Student: The target is the bacterial nucleoside diphosphate kinase regulator: MSTKSIQITEYDFRRLQQLLEVASHTNFRGREDLAELNAELAKATVVAPHEISRTVITMNSTVVLLDLETDEEETYTLVFPEAANITAGRLSVLAPIGTGMLGYEVGDTFEWAVPGGTRRLRVKEIVYQPEAAGDFDL

The starting minibinder is: SEEELERLKKEYLRQVEELKEIAKEAAKKPGKKKLQHYVDWLIAFADVLLFLFIKAAKESGAAAEKVKKAIKEGLDAYEEFKKRVRALI

Co-folded model of the target and the binder:
Amino acid sequence: MSTKSIQITEYDFRRLQQLLEVASHTNFRGREDLAELNAELAKATVVAPHEISRTVITMNSTVVLLDLETDEEETYTLVFPEAANITAGRLSVLAPIGTGMLGYEVGDTFEWAVPGGTRRLRVKEIVYQPEAAGDFDL
Amino acid sequence: SEEELERLKKEYLRQVEELKEIAKEAAKKPGKKKLQHYVDWLIAFADVLLFLFIKAAKESGAAAEKVKKAIKEGLDAYEEFKKRVRALI
């Protein structure tokens, strides 16, 4: 099991902790991937927004993911649930694929467990990171 | 209020129907592996819609029994949605 901590901004950390607490009392109760995210947050390296690495996926980042099985690329913006929009490519952090993305960096590979097996995805590019663009109020 | 709860329920159910339509349109295109991946994505999104509905319903101010009934209806619609879109594969 990896011992590396994820890097997360102080702002995102607080909002995610609140979100995961609420989610534990909903249809998301018992979700193992959210429990893992909660554990990762408990040991995360929390930094100021302007100190976060430019290669790290943060909330409201727009990223290109490469599906390693199909070689297809998809662009998503990682959002809090209220901003989710399937046709706009706004993917909630509570969706399993979104839960897997948070805190990873360009070049990382992560897995998404689906009924038919496991899908492997690579973070190909971060085309927009709010912190790198100076957008600290998102 | 019970009026707010009914509005929230109707909107949630409409969103679920919209996802069914999106799945049906995707099923018209060839590509079995693409369809399965897209259905997985749609189900993940439907989970989020259900989460938002449950949260809003509990905050609606409606009577507890009405909230429980509405959440049960929402869960039933979600389970039916999953069954329907999986059948497209």

All structures and outcomes we discuss are predictions from a structural model, not measurements.

The first trial is A77S. Binder Ala77, in helix 3, has no lasting contact with the target. Is the variant worse at binding?

Tutor: No, it is predicted to be about equivalent. Ser77 makes no steady contact either, so its added hydroxyl seems to offer nothing. Ala77 stays.

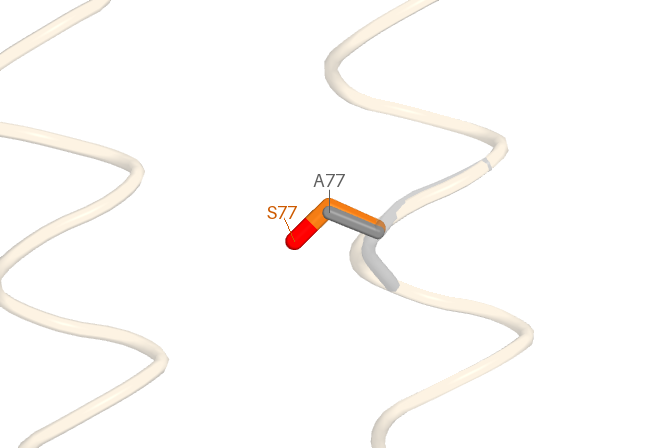
A77S, with the old side chain gray and the new one orange; target residues, blue in close-ups, are too distant to appear here. Each close-up shows one of several predicted models, with close polar atoms joined by dashes; only those that persist from model to model count as bonds in the text.

Student: Binder Trp41, in helix 2, rests against target Tyr76, Leu91 and Trp112. Your verdict on W41L: tighter, looser or the same?

Tutor: Much tighter, by prediction. Leu41 still meets target Tyr76 and Trp112, though not Leu91, and binder Asp47 gains a hydrogen bond to target Asn27. A smaller hydrophobic side chain may let the helix settle better than the bulky indole does. W41L enters the working design.

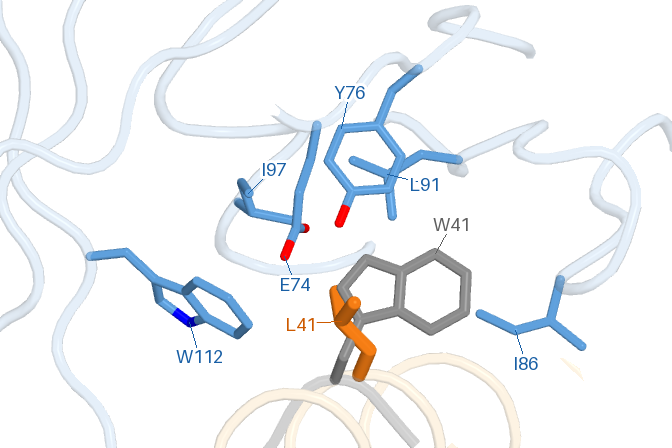
W41L among target Glu74, Tyr76, Ile86, Leu91, Ile97 and Trp112.

Student: In helix 2, binder His37 touches target Arg119, while binder Phe51 nestles among target Leu19, Val22, Ala23, Thr26, Phe28, Pro81 and Leu94. Suppose H37W and F51Y are introduced together. What happens to binding?

Tutor: It would probably weaken. Trp37 reaches target Ile97 and Trp112 as well as Arg119. Tyr51 keeps the same neighbors and has a backbone hydrogen bond to target Asn27, and binder Lys55 gains a salt bridge to target Glu82. Tryptophan's bulk or a hydroxyl in a largely nonpolar pocket might outweigh these additions, but the two effects cannot be separated. Neither replacement is kept.

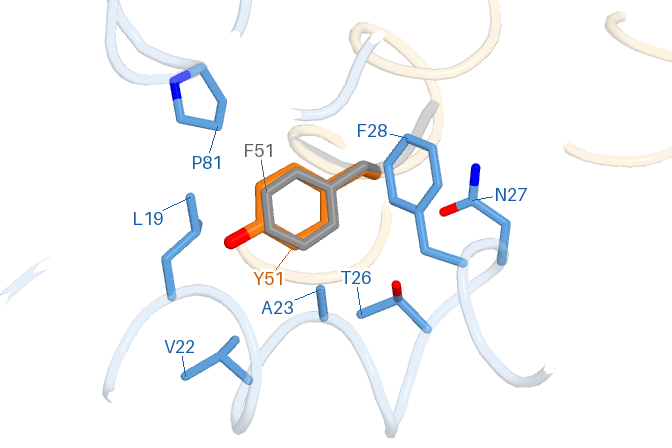
F51Y with target Leu19, Val22, Ala23, Thr26, Asn27, Phe28 and Pro81.

Student: I'm thinking about D40Y, where binder Asp40 in helix 2 lies against target Trp112 and Val114. Worth it?

Tutor: Not for binding; little change is expected. Tyr40 keeps target Val114 but exchanges Trp112 for Pro115, apparently an even trade. Asp40 remains.

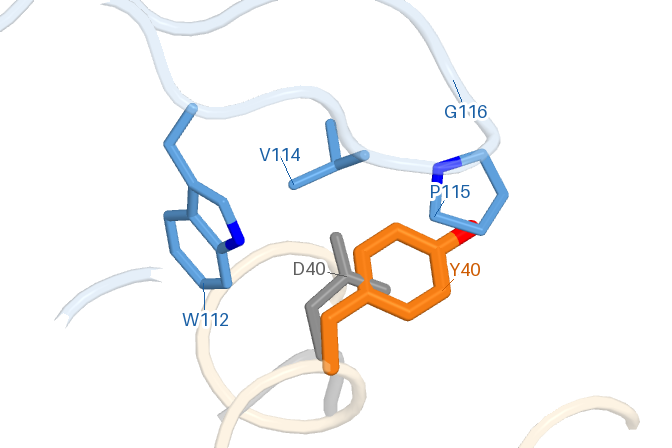
D40Y beside target Trp112, Val114, Pro115 and Gly116.

Student: Binder Leu41 touches target Tyr76 and Trp112, and binder Phe51 fills the pocket around target Phe28. Is a variant with L41F and F51L worse than the working design?

Tutor: Yes, it is predicted to be far worse. The binder cannot be placed reliably on the target, so there are no new contacts to interpret. Phenylalanine may crowd position 41, or leucine may underfill the pocket at 51, or both. The pair is dropped.

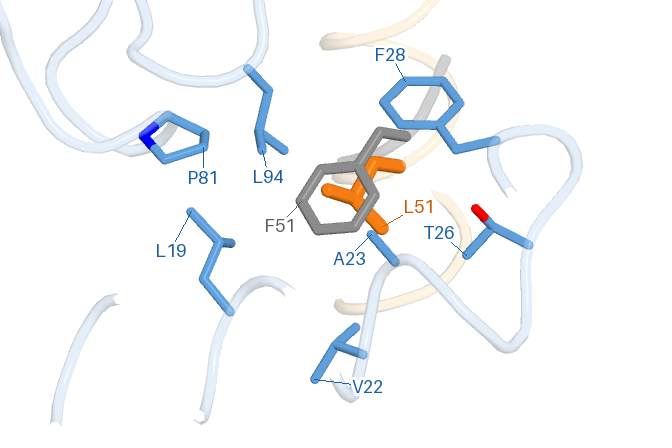
F51L with target Leu19, Val22, Ala23, Thr26, Phe28, Pro81 and Leu94.

Student: Binder Val67, in helix 3, makes no consistent target contact. Is V67I tighter, looser or the same?

Tutor: About the same in the model. Ile67 also stays off the target, and its extra carbon appears tolerated. Val67 is retained.

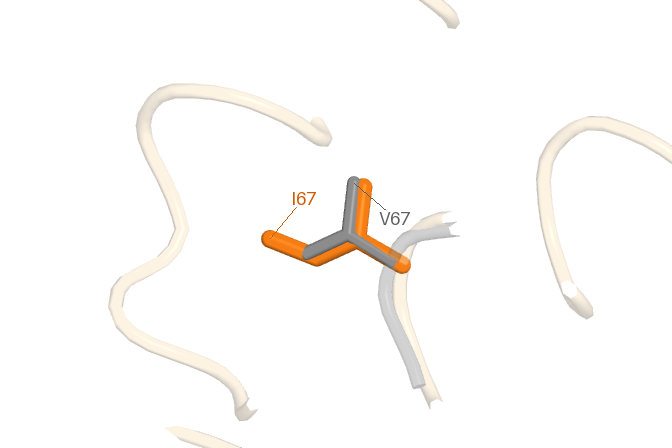
V67I, with no target residue near enough to show.

Student: In helix 2, binder Ala44 grazes target Ala95 and Pro96, and binder Leu52 leans on target Pro81 and Glu82. What would A44W with L52K do?

Tutor: Binding is predicted to weaken greatly. Trp44 contacts target Pro96, Ile97, Trp112 and Val114, and Lys52 keeps leucine's partners, but binder Asp47 loses a hydrogen bond to target Asn27. A large ring could wedge the helix away, while lysine may suit the proline surface less well. Either could be responsible, and neither is carried forward.

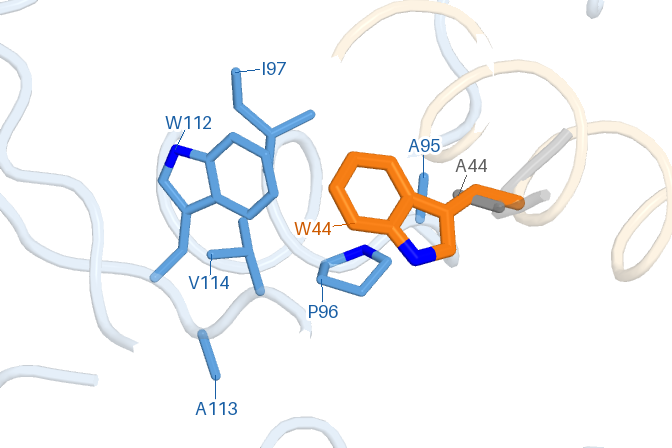
A44W against target Ala95, Pro96, Ile97, Trp112, Ala113 and Val114.

Student: Binder Val48, in helix 2, sits against target Pro81, Ser92, Leu94 and Ala95, a turn from where binder Leu52 meets target Pro81 and Glu82. Is V48I with L52V worthwhile?

Tutor: Probably not; predicted binding falls sharply. Ile48 adds target Phe28, Val52 keeps the same partners, and binder Phe45 reaches target Leu91. Yet a hydrogen bond from binder Asp47 to target Asn27 is again lost. This patch seems to need a particular shape as well as hydrophobicity, though neither replacement is tested alone. Val48 and Leu52 stay.

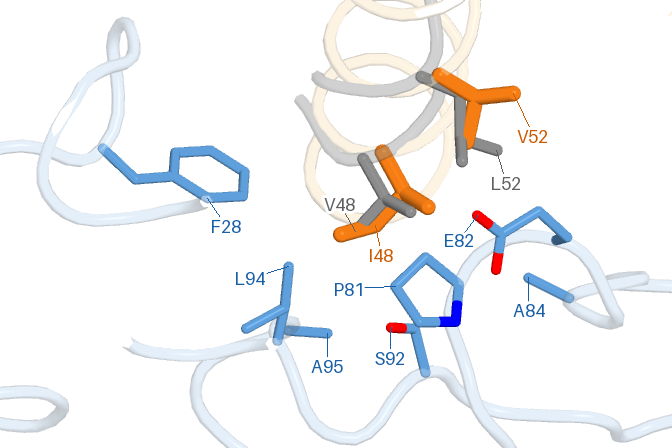
V48I and L52V with target Phe28, Pro81, Glu82, Ala84, Ser92, Leu94 and Ala95.

Student: Binder Lys58, in helix 2, hydrogen-bonds to the backbone of target His25. Binder Tyr78, in helix 3, has no regular target partner. Is the variant with K58S and Y78F worse?

Tutor: No, it is predicted to bind better. Ser58 has no lasting target contact, and Phe78 only brushes target Ile86. These contacts do not explain the gain, and neither replacement can take the credit alone. Both join W41L in the working design.

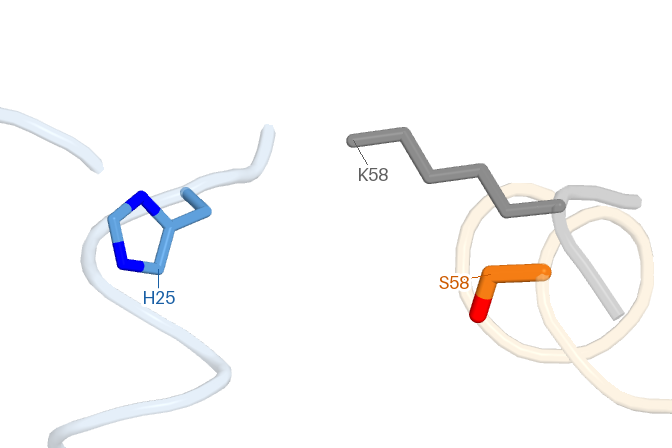
K58S near target His25.

Student: Binder Phe45, in helix 2, covers the target loop residues Ala84, Asn85 and Ile86. What is the verdict on F45H?

Tutor: About the same predicted binding. His45 holds target Ala84 and Ile86, while binder Leu41 picks up target Leu91 and binder Ala44 settles onto target Ala95. A flat ring may be enough here, even a polar one. Phe45 stays.

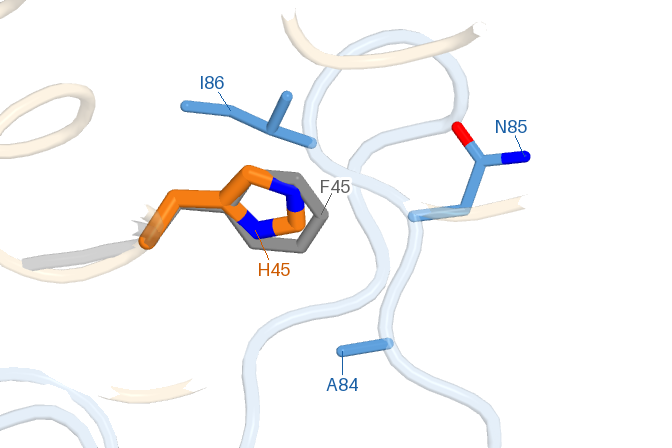
F45H beside target Ala84, Asn85 and Ile86.

Student: Binder Arg84, in helix 3, just skims target Thr87. Suppose R84S is introduced. What follows?

Tutor: Binding is expected to weaken. Ser84 has no steady hold on the target, and binder Lys33 loses contact with target Thr70. Such small changes do not clearly account for the decline. Arg84 is kept.

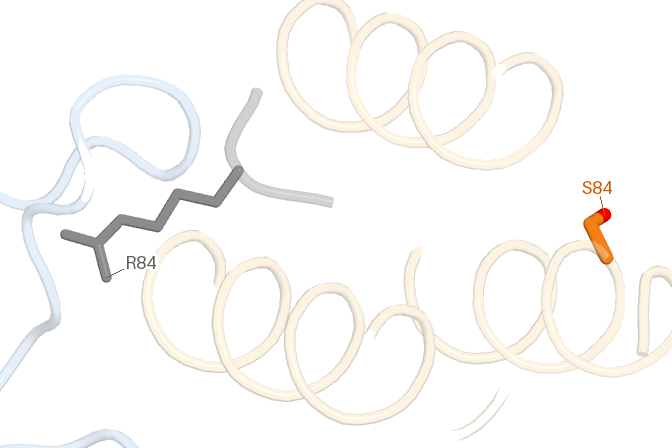
R84S, with the old binder overlaid on the new pose and no target residue close enough to draw.

Student: Back to binder Phe45, on target Ala84, Asn85 and Ile86. Is F45L worth making?

Tutor: Probably not; binding is predicted to fall. Leu45 retains only target Ile86, and binder Leu42 loses its own contact with that residue. Since histidine is tolerated, this loop seems to favor a flat ring over a branched chain. Phe45 remains.

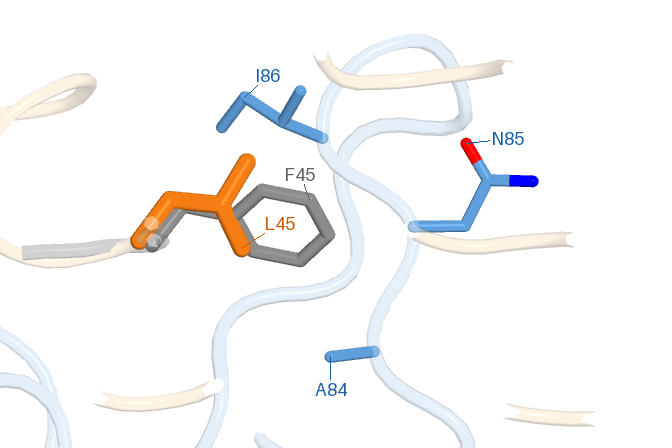
F45L beside target Ala84, Asn85 and Ile86.

Student: Binder Lys33, in helix 2, forms a salt bridge with target Glu69 and touches Thr70. Does K33G make binding worse?

Tutor: No, it is computed to be roughly equivalent. Gly33 only grazes target Thr70 and Arg119, and the backbone hydrogen bond between binder Phe51 and target Asn27 goes. The salt bridge probably contributes little, as is common for charge pairs exposed to water. The working design keeps Lys33.

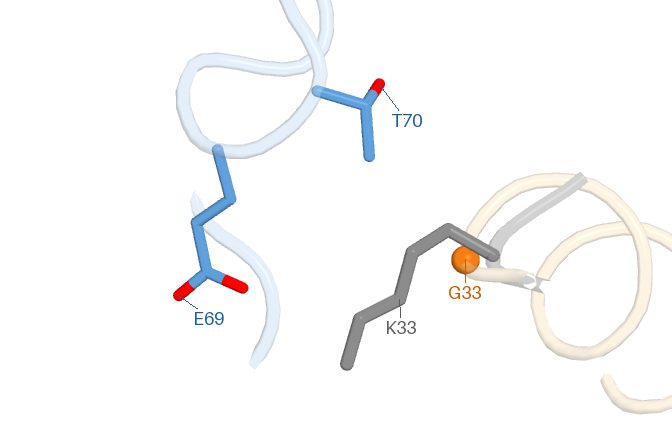
K33G near target Glu69 and Thr70.

Student: Binder Leu41 now contacts target Tyr76, Ile97 and Trp112. Binder Phe51 occupies its pocket, with that backbone bond to target Asn27. L41H with F51Y: tighter, looser or the same?

Tutor: Much the same, as modelled. His41 keeps leucine's neighbors and hydrogen-bonds to target Tyr76, while binder His37 gains packing and a hydrogen bond with target Glu74. Tyr51 loses target Leu19 but keeps the rest. The new polar bonds might offset a cost from tyrosine, or both replacements might be neutral. Neither is adopted.

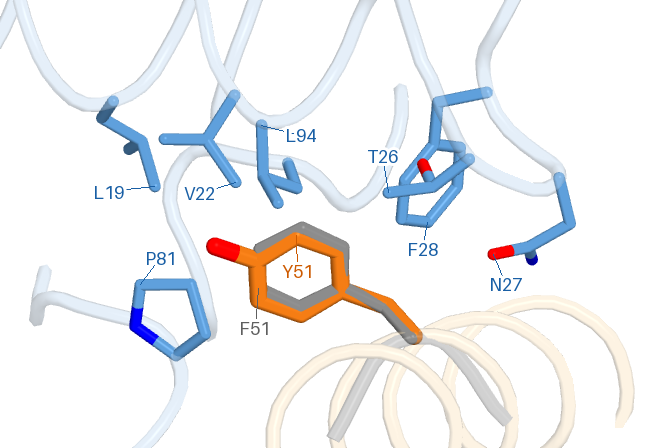
F51Y with target Leu19, Val22, Thr26, Asn27, Phe28, Pro81 and Leu94.

Student: Binder Lys9, in helix 1, has no stable contact with the target. What would happen with K9L?

Tutor: Predicted binding would drop steeply. Leu9 does not engage the target either, yet binder Leu41 loses target Tyr76, binder Leu42 loses target Ile86, and binder Phe51 loses its backbone bond to target Asn27. An indirect effect on the binder's fold or placement is possible, but the cause is unclear. Lys9 stays.

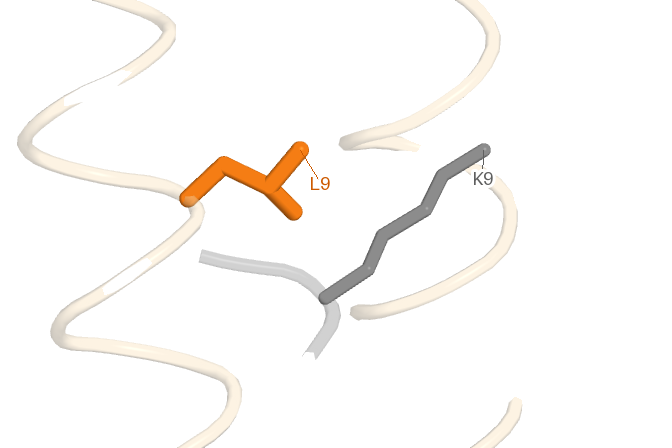
K9L, with the old binder superimposed on the new pose and no target residue within drawing range.

Student: Binder Lys33 pairs with target Glu69 and touches Thr70, while neighboring binder Lys34 lightly brushes target Glu72 and Glu74. Are K33Y and K34Y together worth it?

Tutor: Not for binding; no real change is expected. Neither tyrosine holds onto the target. Binder His37 gains a hydrogen bond to target Arg119, and binder Asp40 loses target Trp112. The two positive charges appear dispensable, but with no gain, the lysines remain.

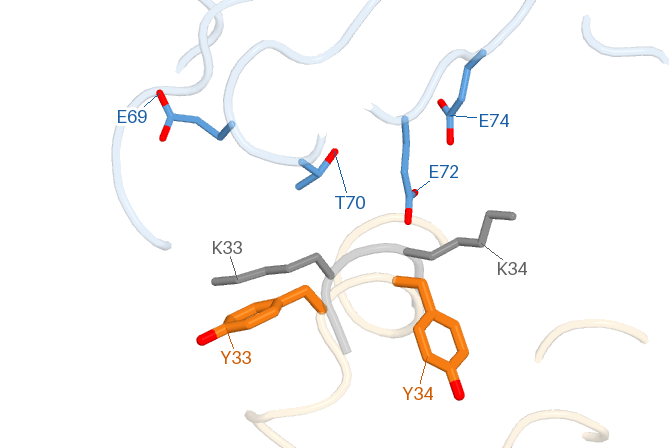
K33Y and K34Y near target Glu69, Thr70, Glu72 and Glu74.

Student: K33E reverses the binder charge facing target Glu69. It comes with F81S in helix 3, where binder Phe81 rests on target Ile86. Is this variant worse?

Tutor: No, the prediction is about equal. Glu33 still touches target Thr70 despite lying near the like charge of Glu69, and Ser81 just skims target Ile86 and Thr87. This suggests that neither the salt bridge nor that ring is essential. The working design is unchanged.

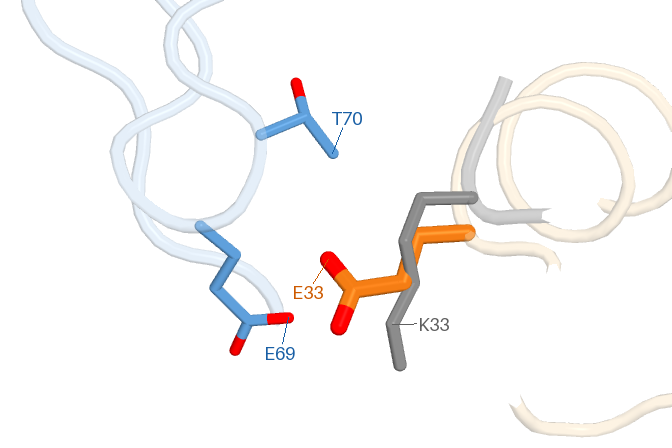
K33E near target Glu69 and Thr70.

Student: Which design is best overall?

Tutor: The one carrying W41L, K58S and Y78F. Its modelled interface is confident, and it is predicted to bind far better than the start. Its sequence is: SEEELERLKKEYLRQVEELKEIAKEAAKKPGKKKLQHYVDLLIAFADVLLFLFIKAASESGAAAEKVKKAIKEGLDAFEEFKKRVRALI

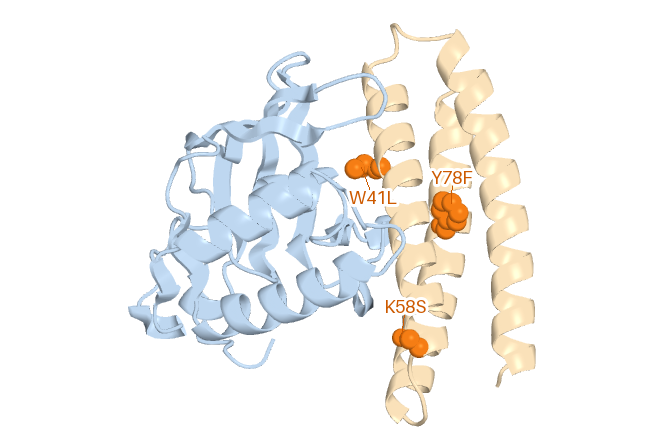
The whole final complex, with the target pale blue, the binder pale orange and side chains that differ from the start as orange spheres.

Student: What does this target want from a binder?

Tutor: The predictions favor a closely fitted, mostly hydrophobic face on helix 2. At binder position 41, facing target Tyr76 and Trp112, leucine does far better than tryptophan. Position 45 favors a ring, phenylalanine or histidine, over the target loop around Ile86. Binder Phe51 fills the pocket lined by target Leu19, Phe28 and Leu94, and no variant replacing it comes out ahead. Binder Val48 and Leu52 cover target Pro81, while binder Asp47 hydrogen-bonds to target Asn27.

The predictions argue against enlarging binder Ala44 or Val48 while changing Leu52, and against combining a larger residue at 41 with a smaller one at 51. They also favor keeping binder Lys9 and Arg84, despite little or no target contact, whereas positions 33, 34 and 40 tolerate the replacements tried. Above all, they favor side chains sized to the surface, since extra contacts alone do not bring better predicted binding.